Scientist: An aspartate juts from a helix at this site, just past a loop that carries an arginine. The target is a transcription elongation factor GreA/GreB C-terminal domain-containing protein, and the binder is a nanobody, numbered sequentially along its chain.

Target: MTNKQLTIKQENFCQKVIELSGRLSDAYAHAYDAEQMSAESIKVEAHRLSTSPGVASRIAELRGEMLARHHITVDSITYELEDSRQLAMEANNPSAAVSASMGKAKLHGLLVEKREVSTPQGVEFIMVAPKKES

Starting nanobody: EVQLVESGGGLVQAGGSLRLSCAASGFTVSNYWMDWYRQAPGKQRVVVASISTDGKTLYSNSVKGRFTISRDNAKNTVYLQMNSLKPEDTAVYYCAAERLYWGGSPGFIWGQGTQVTVSS

Predicted starting complex, target first:
């Protein structure tokens, strides 16, 4: 028997990740029998599972299908944000205009962020580097 | 901007109580799995209390029965009520929100922490 295919519980986990908008620990608790697990165990297992090659690939596939059904692309969101920015400028709403510009910057990875990022076992700081131009 | 800001720490005698607050901005706390972690001097940071998106609470064995996690959606705030405090509860307490995972590395958004010191 090849073990290249996801188990039923693994597939359910992937589906729940999409359904619950990326909430890994909640998705794991719904897909697995977690009633006797500690919060630490749920987090460790959910994060480990999400990064395993088969599961990570399946989540990416399901997310791509979801975005395609809704016609959501980097280009379409960029256009919507620019349109919103222009409307905000016309309405003399600089706060909304700045929000739209920040949205574009985040979408295109143009912001540098310093974040404390952890695994369930520890804490680390990473710099979220801006992406190159789109 | 997404932020978590803890408050309510301090010095308390053994047997006493404290209530920690974790105010969130940039997201709604009831839509995220929220945790309280603590890190004692020289120890690893460990989760002590959690509340899932559907409101189920979980506790480590070391605090079960003494600590209560809750949230107030109107204030967008998560609380940790700590009763019957012991010197071994001395630690920096951190509020954390589990980030949405869409690929890459899963992770958390952390507050800066609040010191709790329990004197014997």
């Amino acid at each position: 028997m090849t073990n290249k295919q996801l188990t039923i519980k693994q597939e359910n986990f992937c589906q729940k990740v999409i359904e619950l908008s990326g909430r890994l620990s909640d998705a794991y608790a719904h897909a697995y029998d977690a009633e006797q697990m500690s919060a630490e165990s749920i987090k460790v297992e959910a994060h480990r599972l999400s990064t395993s090659p088969g599961v990570a690939s399946r989540i990416a596939e399901l997310r791509g299908e979801m975005l395609a059904r809704h016609h959501i692309t980097v280009d379409s969101i960029t256009y919507e944000l620019e349109d919103s920015r222009q409307l905000a400028m016309e309405a003399n709403n600089p706060s909304a205009a700045v929000s739209a510009s920040m949205g574009k910057a985040k979408l295109h990875g143009l912001l540098v962020e310093k974040r404390e990022v952890s695994t369930p076992q520890g804490v680390e700081f990473i710099m979220v580097a801006p992406k190159k131009e789109s | 901007e997404v932020q978590l800001v803890e408050s309510g720490g301090g010095l308390v005698q053994a047997g006493g109580s404290l209530r920690l607050s974790c105010a969130a901005s940039g997201f709604t706390v009831s839509n995220y799995w929220m945790d309280w972690y603590r890190q004692a001097p020289g120890k690893q940071r460990v989760v002590v209390a959690s509340i899932s998106t559907d409101g189920k609470t979980l506790y480590s064995n070391s605090v079960k029965g003494r600590f209560t996690i809750s949230r107030d959606n109107a204030k967008n705030t998560v609380y940790l009520q700590m009763n019957s405090l012991k010197p071994e509860d001395t630690a920096v307490y951190y509020c954390a929100a589990e980030r949405l995972y869409w690929g890459g590395s899963p992770g958390f958004i952390w507050g800066q922490g609040t010191q709790v010191t329990v004197s014997s």

Colleague: Every structure and outcome here comes from computational prediction rather than measurement. Each mutant is built on the best nanobody so far, the incumbent, and compared with it.

Scientist: Take isoleucine in place of Trp33, serine in place of Asp54 and phenylalanine in place of Trp102. In CDR1, Trp33 rests on target Ser25, Asp26, Ile42 and Lys43. Asp54 lies near target Asp26, and Trp102 meets target Ser21, Gly22 and Arg63.

Colleague: Predicted affinity is lower, with no reliable pose. Losing the broad ring at 33 may cost packing, but the substitutions can't be separated.

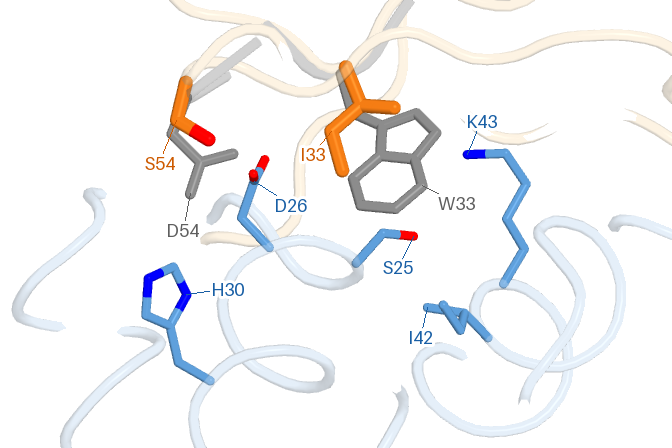
Isoleucine in place of Trp33 and serine in place of Asp54, overlaid on the earlier pose, with old side chains gray, new ones orange and target residues, including Asp26 and Ile42, blue. In every panel, a dashed line is a polar contact in that particular model; a bond that most other predictions lack is treated as absent in the text.

Scientist: In CDR3, what about asparagine in place of Arg99, lysine in place of Tyr101 and serine in place of Pro106? Arg99 grazes target Gly22, Tyr101 pairs backbones with that glycine, and Tyr101 and Pro106 both lean on target Leu24.

Colleague: That mutant is predicted to bind worse. Its placement is uncertain, but polar replacements plausibly cover the leucine poorly.

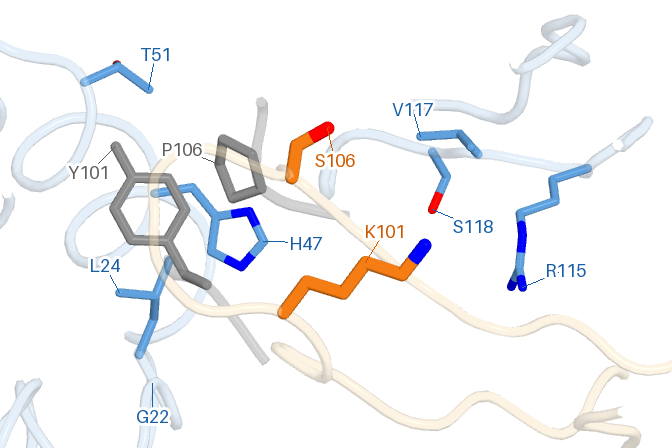
Lysine in place of Tyr101 and serine in place of Pro106, overlaid near target Gly22, Leu24 and His47.

Scientist: And aspartate in place of Tyr32, histidine in place of Thr53 and glutamine in place of Trp102? Tyr32 brushes target Arg23, Thr53 hydrogen-bonds to target Asp26, and Trp102 lies against target Arg63.

Colleague: Together they are predicted to diminish binding. No dependable structure emerges, so lost aromatic packing is only one possible cause.

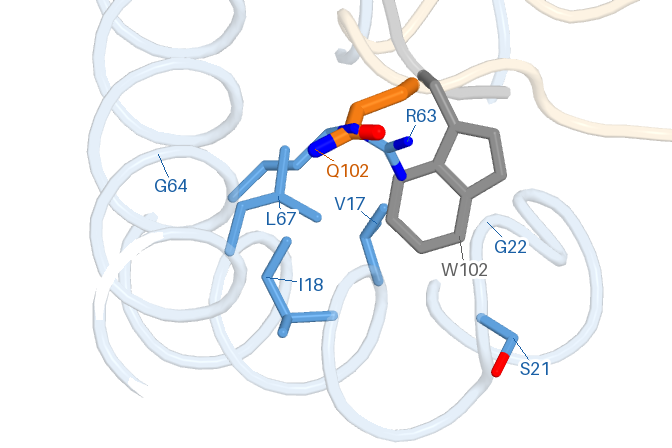
Glutamine in place of Trp102, overlaid near target Ser21, Gly22 and Arg63.

Scientist: Suppose CDR2 takes lysine in place of Ser52, histidine in place of Thr53 and asparagine in place of Asp54. The originals all sit by target Asp26, the serine hardly touching it.

Colleague: Predicted affinity is lower, and the pose is unresolved. A more positive loop near that carboxylate apparently isn't enough.

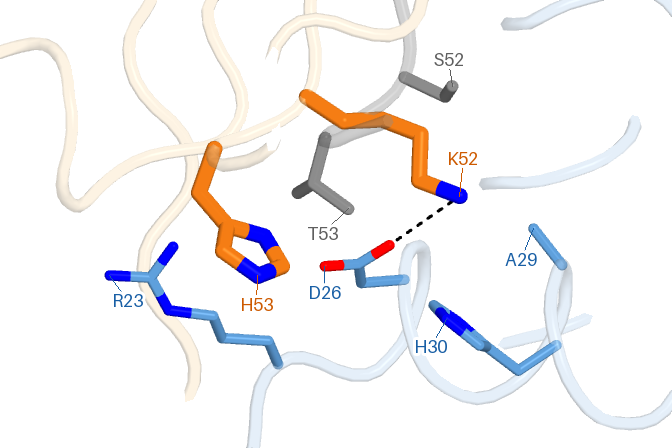
Lysine in place of Ser52 and histidine in place of Thr53, near target Arg23 and Asp26.

Scientist: What about arginine in place of Thr53 alone, replacing that hydrogen-bonding partner of target Asp26?

Colleague: It is predicted to bind worse. Arginine could pair with aspartate, but no trustworthy pose shows it doing so here.

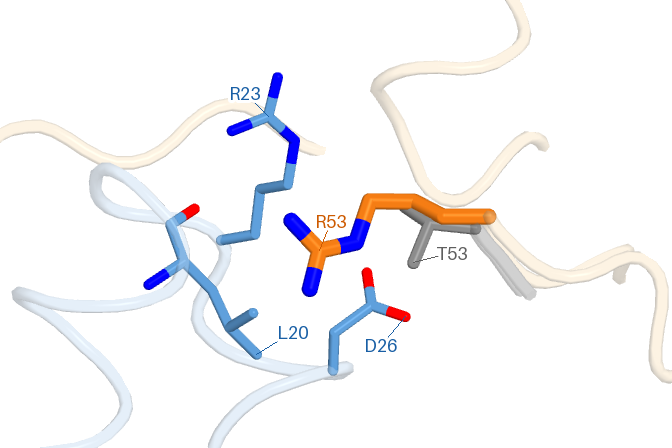
Arginine in place of Thr53, overlaid near target Arg23 and Asp26.

Scientist: Consider arginine in place of Trp33, asparagine in place of Pro106 and threonine in place of Gly107. Trp33 covers target Ile42 and Lys43, while Pro106 touches target His47 and Gly107 skims it.

Colleague: Predicted affinity drops. The new contacts are unclear, though a positive charge beside target Lys43 could be unfavorable.

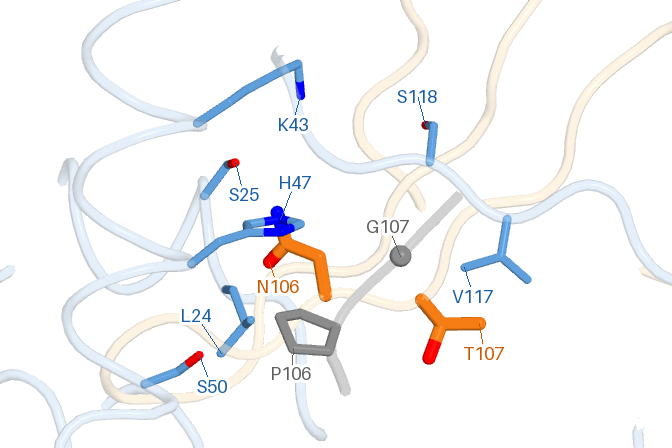
Asparagine in place of Pro106 and threonine in place of Gly107, overlaid near target Leu24 and His47.

Scientist: And threonine in place of Arg99, which only grazes target Gly22?

Colleague: This is predicted to diminish binding, leaving no settled pose. So faint a contact doesn't explain the loss.

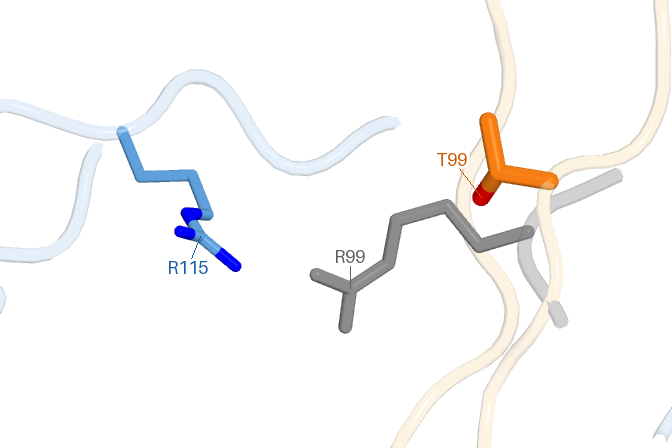
Threonine in place of Arg99, with target Arg115.

Scientist: How about tyrosine in place of Phe108, the CDR3 ring against target Lys43 and His47?

Colleague: Predicted affinity is far higher, and this becomes the incumbent. Tyr108 still lies against target Lys43 and now hydrogen-bonds to it. The pose shifts, so binder Tyr59 pairs backbones with target Ala39 and binder Glu98 no longer crowds the like-charged target Asp26. The gain may owe as much to that resettling as to the new hydroxyl's bond.

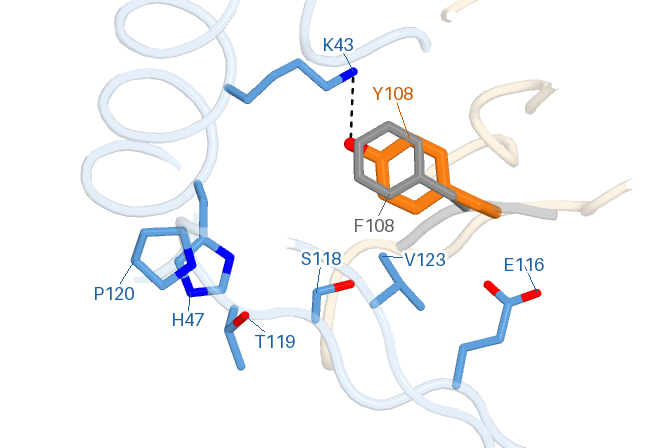
Tyrosine in place of Phe108, near target Lys43 and His47.

Scientist: Now take arginine in place of Thr53, tyrosine in place of Leu58 and glycine in place of Leu100. On the target, the threonine bonds to Asp26, the first leucine touches Ala39 and Ile42, and the second touches Arg23.

Colleague: This mutant is predicted to bind better, and all three substitutions carry forward. Arg53 forms a salt bridge with target Asp26, which binder Asp54 no longer crowds. Tyr58 extends its packing to target Ala34. Gly100 makes little contact, while binder Tyr32 and Glu98 settle against target Arg23. Since Arg53 fares worse alone in the starting design, any benefit probably depends on its companions or the shifted pose.

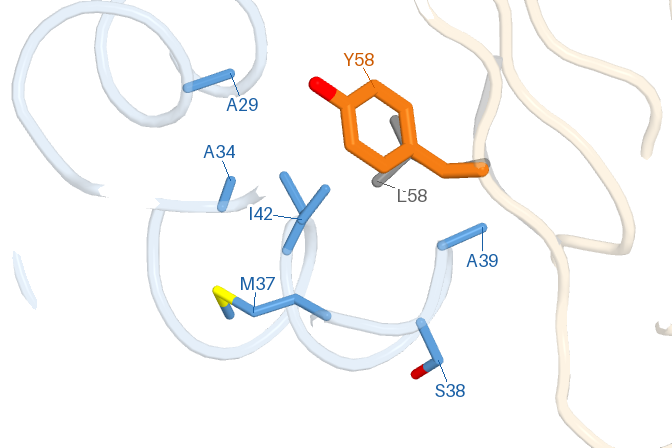
Tyrosine in place of Leu58, near target Ala34, Ala39 and Ile42.

Scientist: What of phenylalanine in place of Trp102 by itself? The tryptophan now touches target Ile18, Ser21 and Arg63.

Colleague: Predicted affinity is essentially unchanged, so the incumbent stays. Phenylalanine keeps those contacts and reaches target Val17, Gly22 and Ile59, suggesting that either ring suits this partly hydrophobic patch.

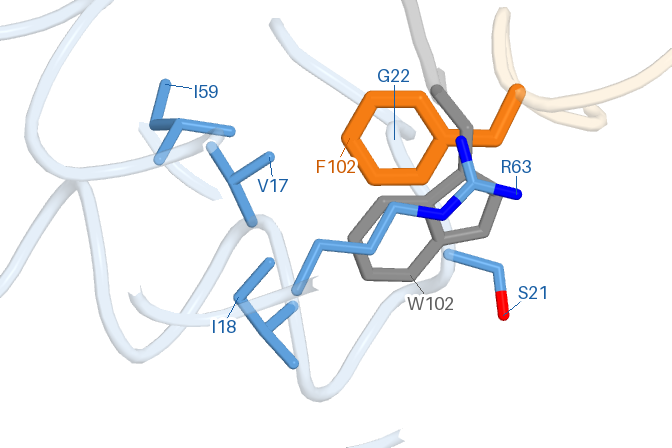
Phenylalanine in place of Trp102, near target Val17, Ile18, Ile59 and Arg63.

Scientist: Try glutamate in place of Asp35, aspartate in place of Glu98 and tyrosine in place of Gly100. Asp35 pairs with target Lys43, Glu98 hydrogen-bonds to the target backbone from Leu24 to Asp26, and Gly100 skims the preceding target loop.

Colleague: Predicted affinity is far lower, with no credible pose. Charge is conserved, so the acids' reach may matter, or tyrosine may crowd the loop.

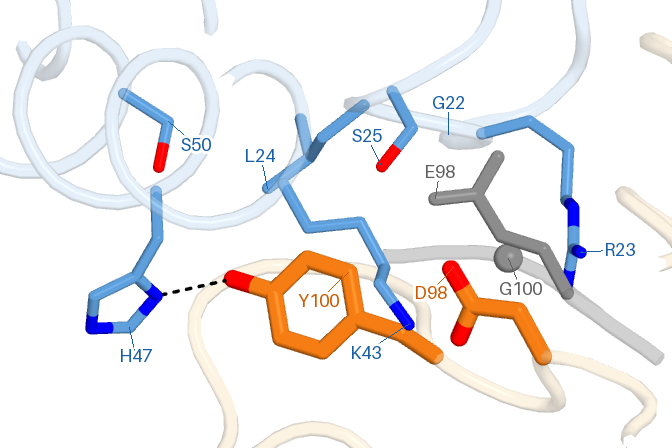
Aspartate in place of Glu98 and tyrosine in place of Gly100, near target Arg23, Leu24 and Ser25.

Scientist: And glutamine in place of Arg99, alanine in place of Gly103 and aspartate in place of Tyr108? Arg99 brushes target Arg23, Gly103 has no lasting contact, and Tyr108 bonds to target Lys43.

Colleague: The combination is predicted to boost binding and becomes the incumbent. Gln99 only grazes target Gly22 and Arg23, neither Ala103 nor Asp108 holds a steady contact, and binder Glu98 loses its bond to target Leu24. The contacts don't explain the gain, but the tyrosine's hydrogen bond seems dispensable here.

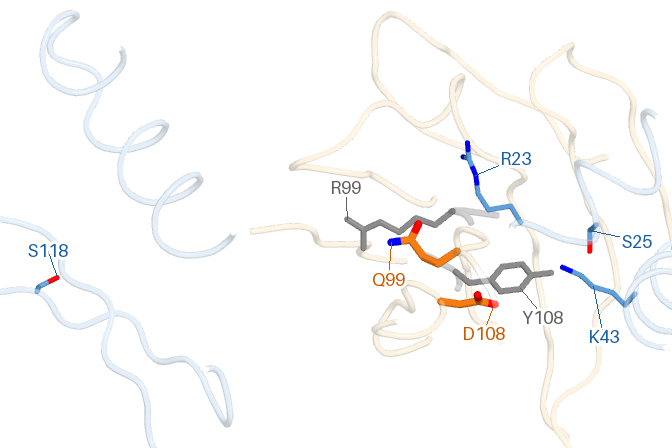
Aspartate in place of Tyr108 and glutamine in place of Arg99, with target Arg23 and Lys43.

Scientist: What about methionine in place of Trp33, tyrosine in place of Lys56 and tryptophan in place of Gln99? Trp33 now covers target Ser25, Asp26, Ala29 and Ile42, Lys56 forms a salt bridge with target Glu35, and Gln99 skims target Arg23.

Colleague: It is predicted to bind much worse, and its position is undetermined. Giving up both a broad ring and a charge pair could account for that, as could added bulk at 99.

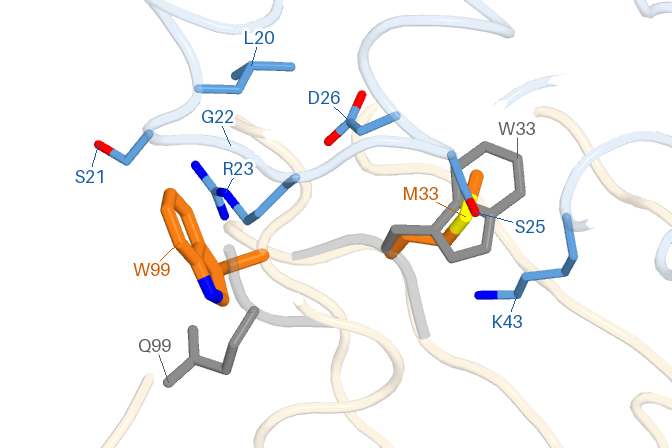
Methionine in place of Trp33 and tryptophan in place of Gln99, overlaid near target Arg23, Ser25 and Asp26.

Scientist: Consider aspartate in place of Trp102, which rests on target Ile18, Ser21, Gly22 and Arg63.

Colleague: Predicted affinity is lower. Asp102 gains a salt bridge with target Arg63 and a backbone bond with target Ser21, but binder Tyr101 loses its hold on target Gly22 and Leu24. A ring at 102 probably supplies packing and supports its neighbor in a way the charge pair can't.

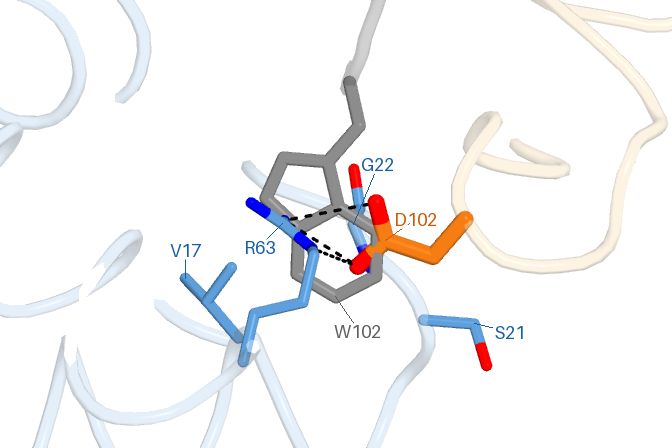
Aspartate in place of Trp102 near target Ser21 and Arg63, with the old binder overlaid on the new pose.

Scientist: And isoleucine in place of Trp33, glutamate in place of Ser105 and tyrosine in place of Ile109? Only Trp33 steadily touches the target, around Asp26 and Ile42.

Colleague: These are predicted to diminish binding sharply, with no reliable pose. The lost tryptophan is the likeliest cause, though it is never replaced alone.

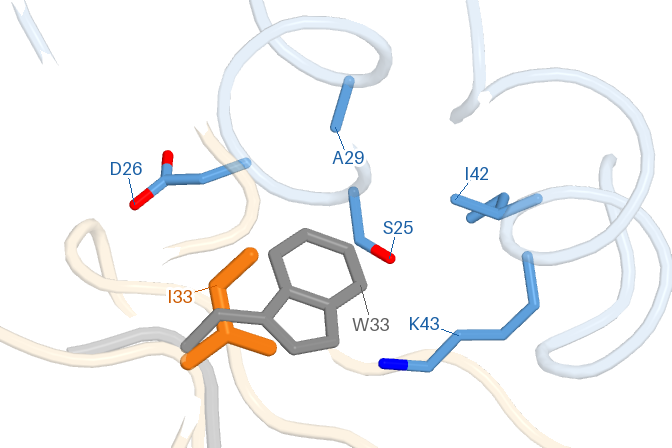
Isoleucine in place of Trp33, overlaid near target Asp26, Ala29 and Ile42.

Scientist: Which design comes out best overall?

Colleague: The one with Arg53, Tyr58, Gln99, Gly100, Ala103 and Asp108. Its predicted affinity is far higher than the starting nanobody's, and its interface is modelled with confidence.

Final nanobody: EVQLVESGGGLVQAGGSLRLSCAASGFTVSNYWMDWYRQAPGKQRVVVASISRDGKTYYSNSVKGRFTISRDNAKNTVYLQMNSLKPEDTAVYYCAAEQGYWAGSPGDIWGQGTQVTVSS

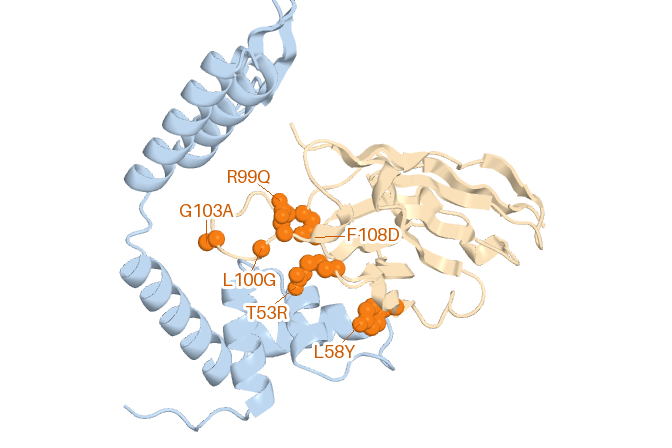
The final complex, with the target pale blue, the binder pale orange and side chains that differ from the start as orange spheres.

Scientist: So what does this target want from a binder?

Colleague: The predictions favor aromatic packing: tryptophan at binder position 33 over target Asp26 and Ile42, tyrosine at 58 by target Ala39, tyrosine at 101 on target Leu24, and tryptophan or phenylalanine at 102 by target Ile18. Complementary charges surround these rings. Binder Asp35 and Glu98 meet target Lys43, binder Lys56 meets target Glu35, and binder Arg53 meets target Asp26, though that arginine is favored only alongside other substitutions. At 108, tyrosine is preferred to phenylalanine, and aspartate is accommodated in combination.

The predictions argue against trading the ring at 102 for an acid, or assuming that a lightly touching position such as 99 is free to vary. More tentatively, since these substitutions come in groups, they disfavor replacing Trp33 or Tyr101, changing the length of the acids at 35 and 98, and putting a bulky ring at 100.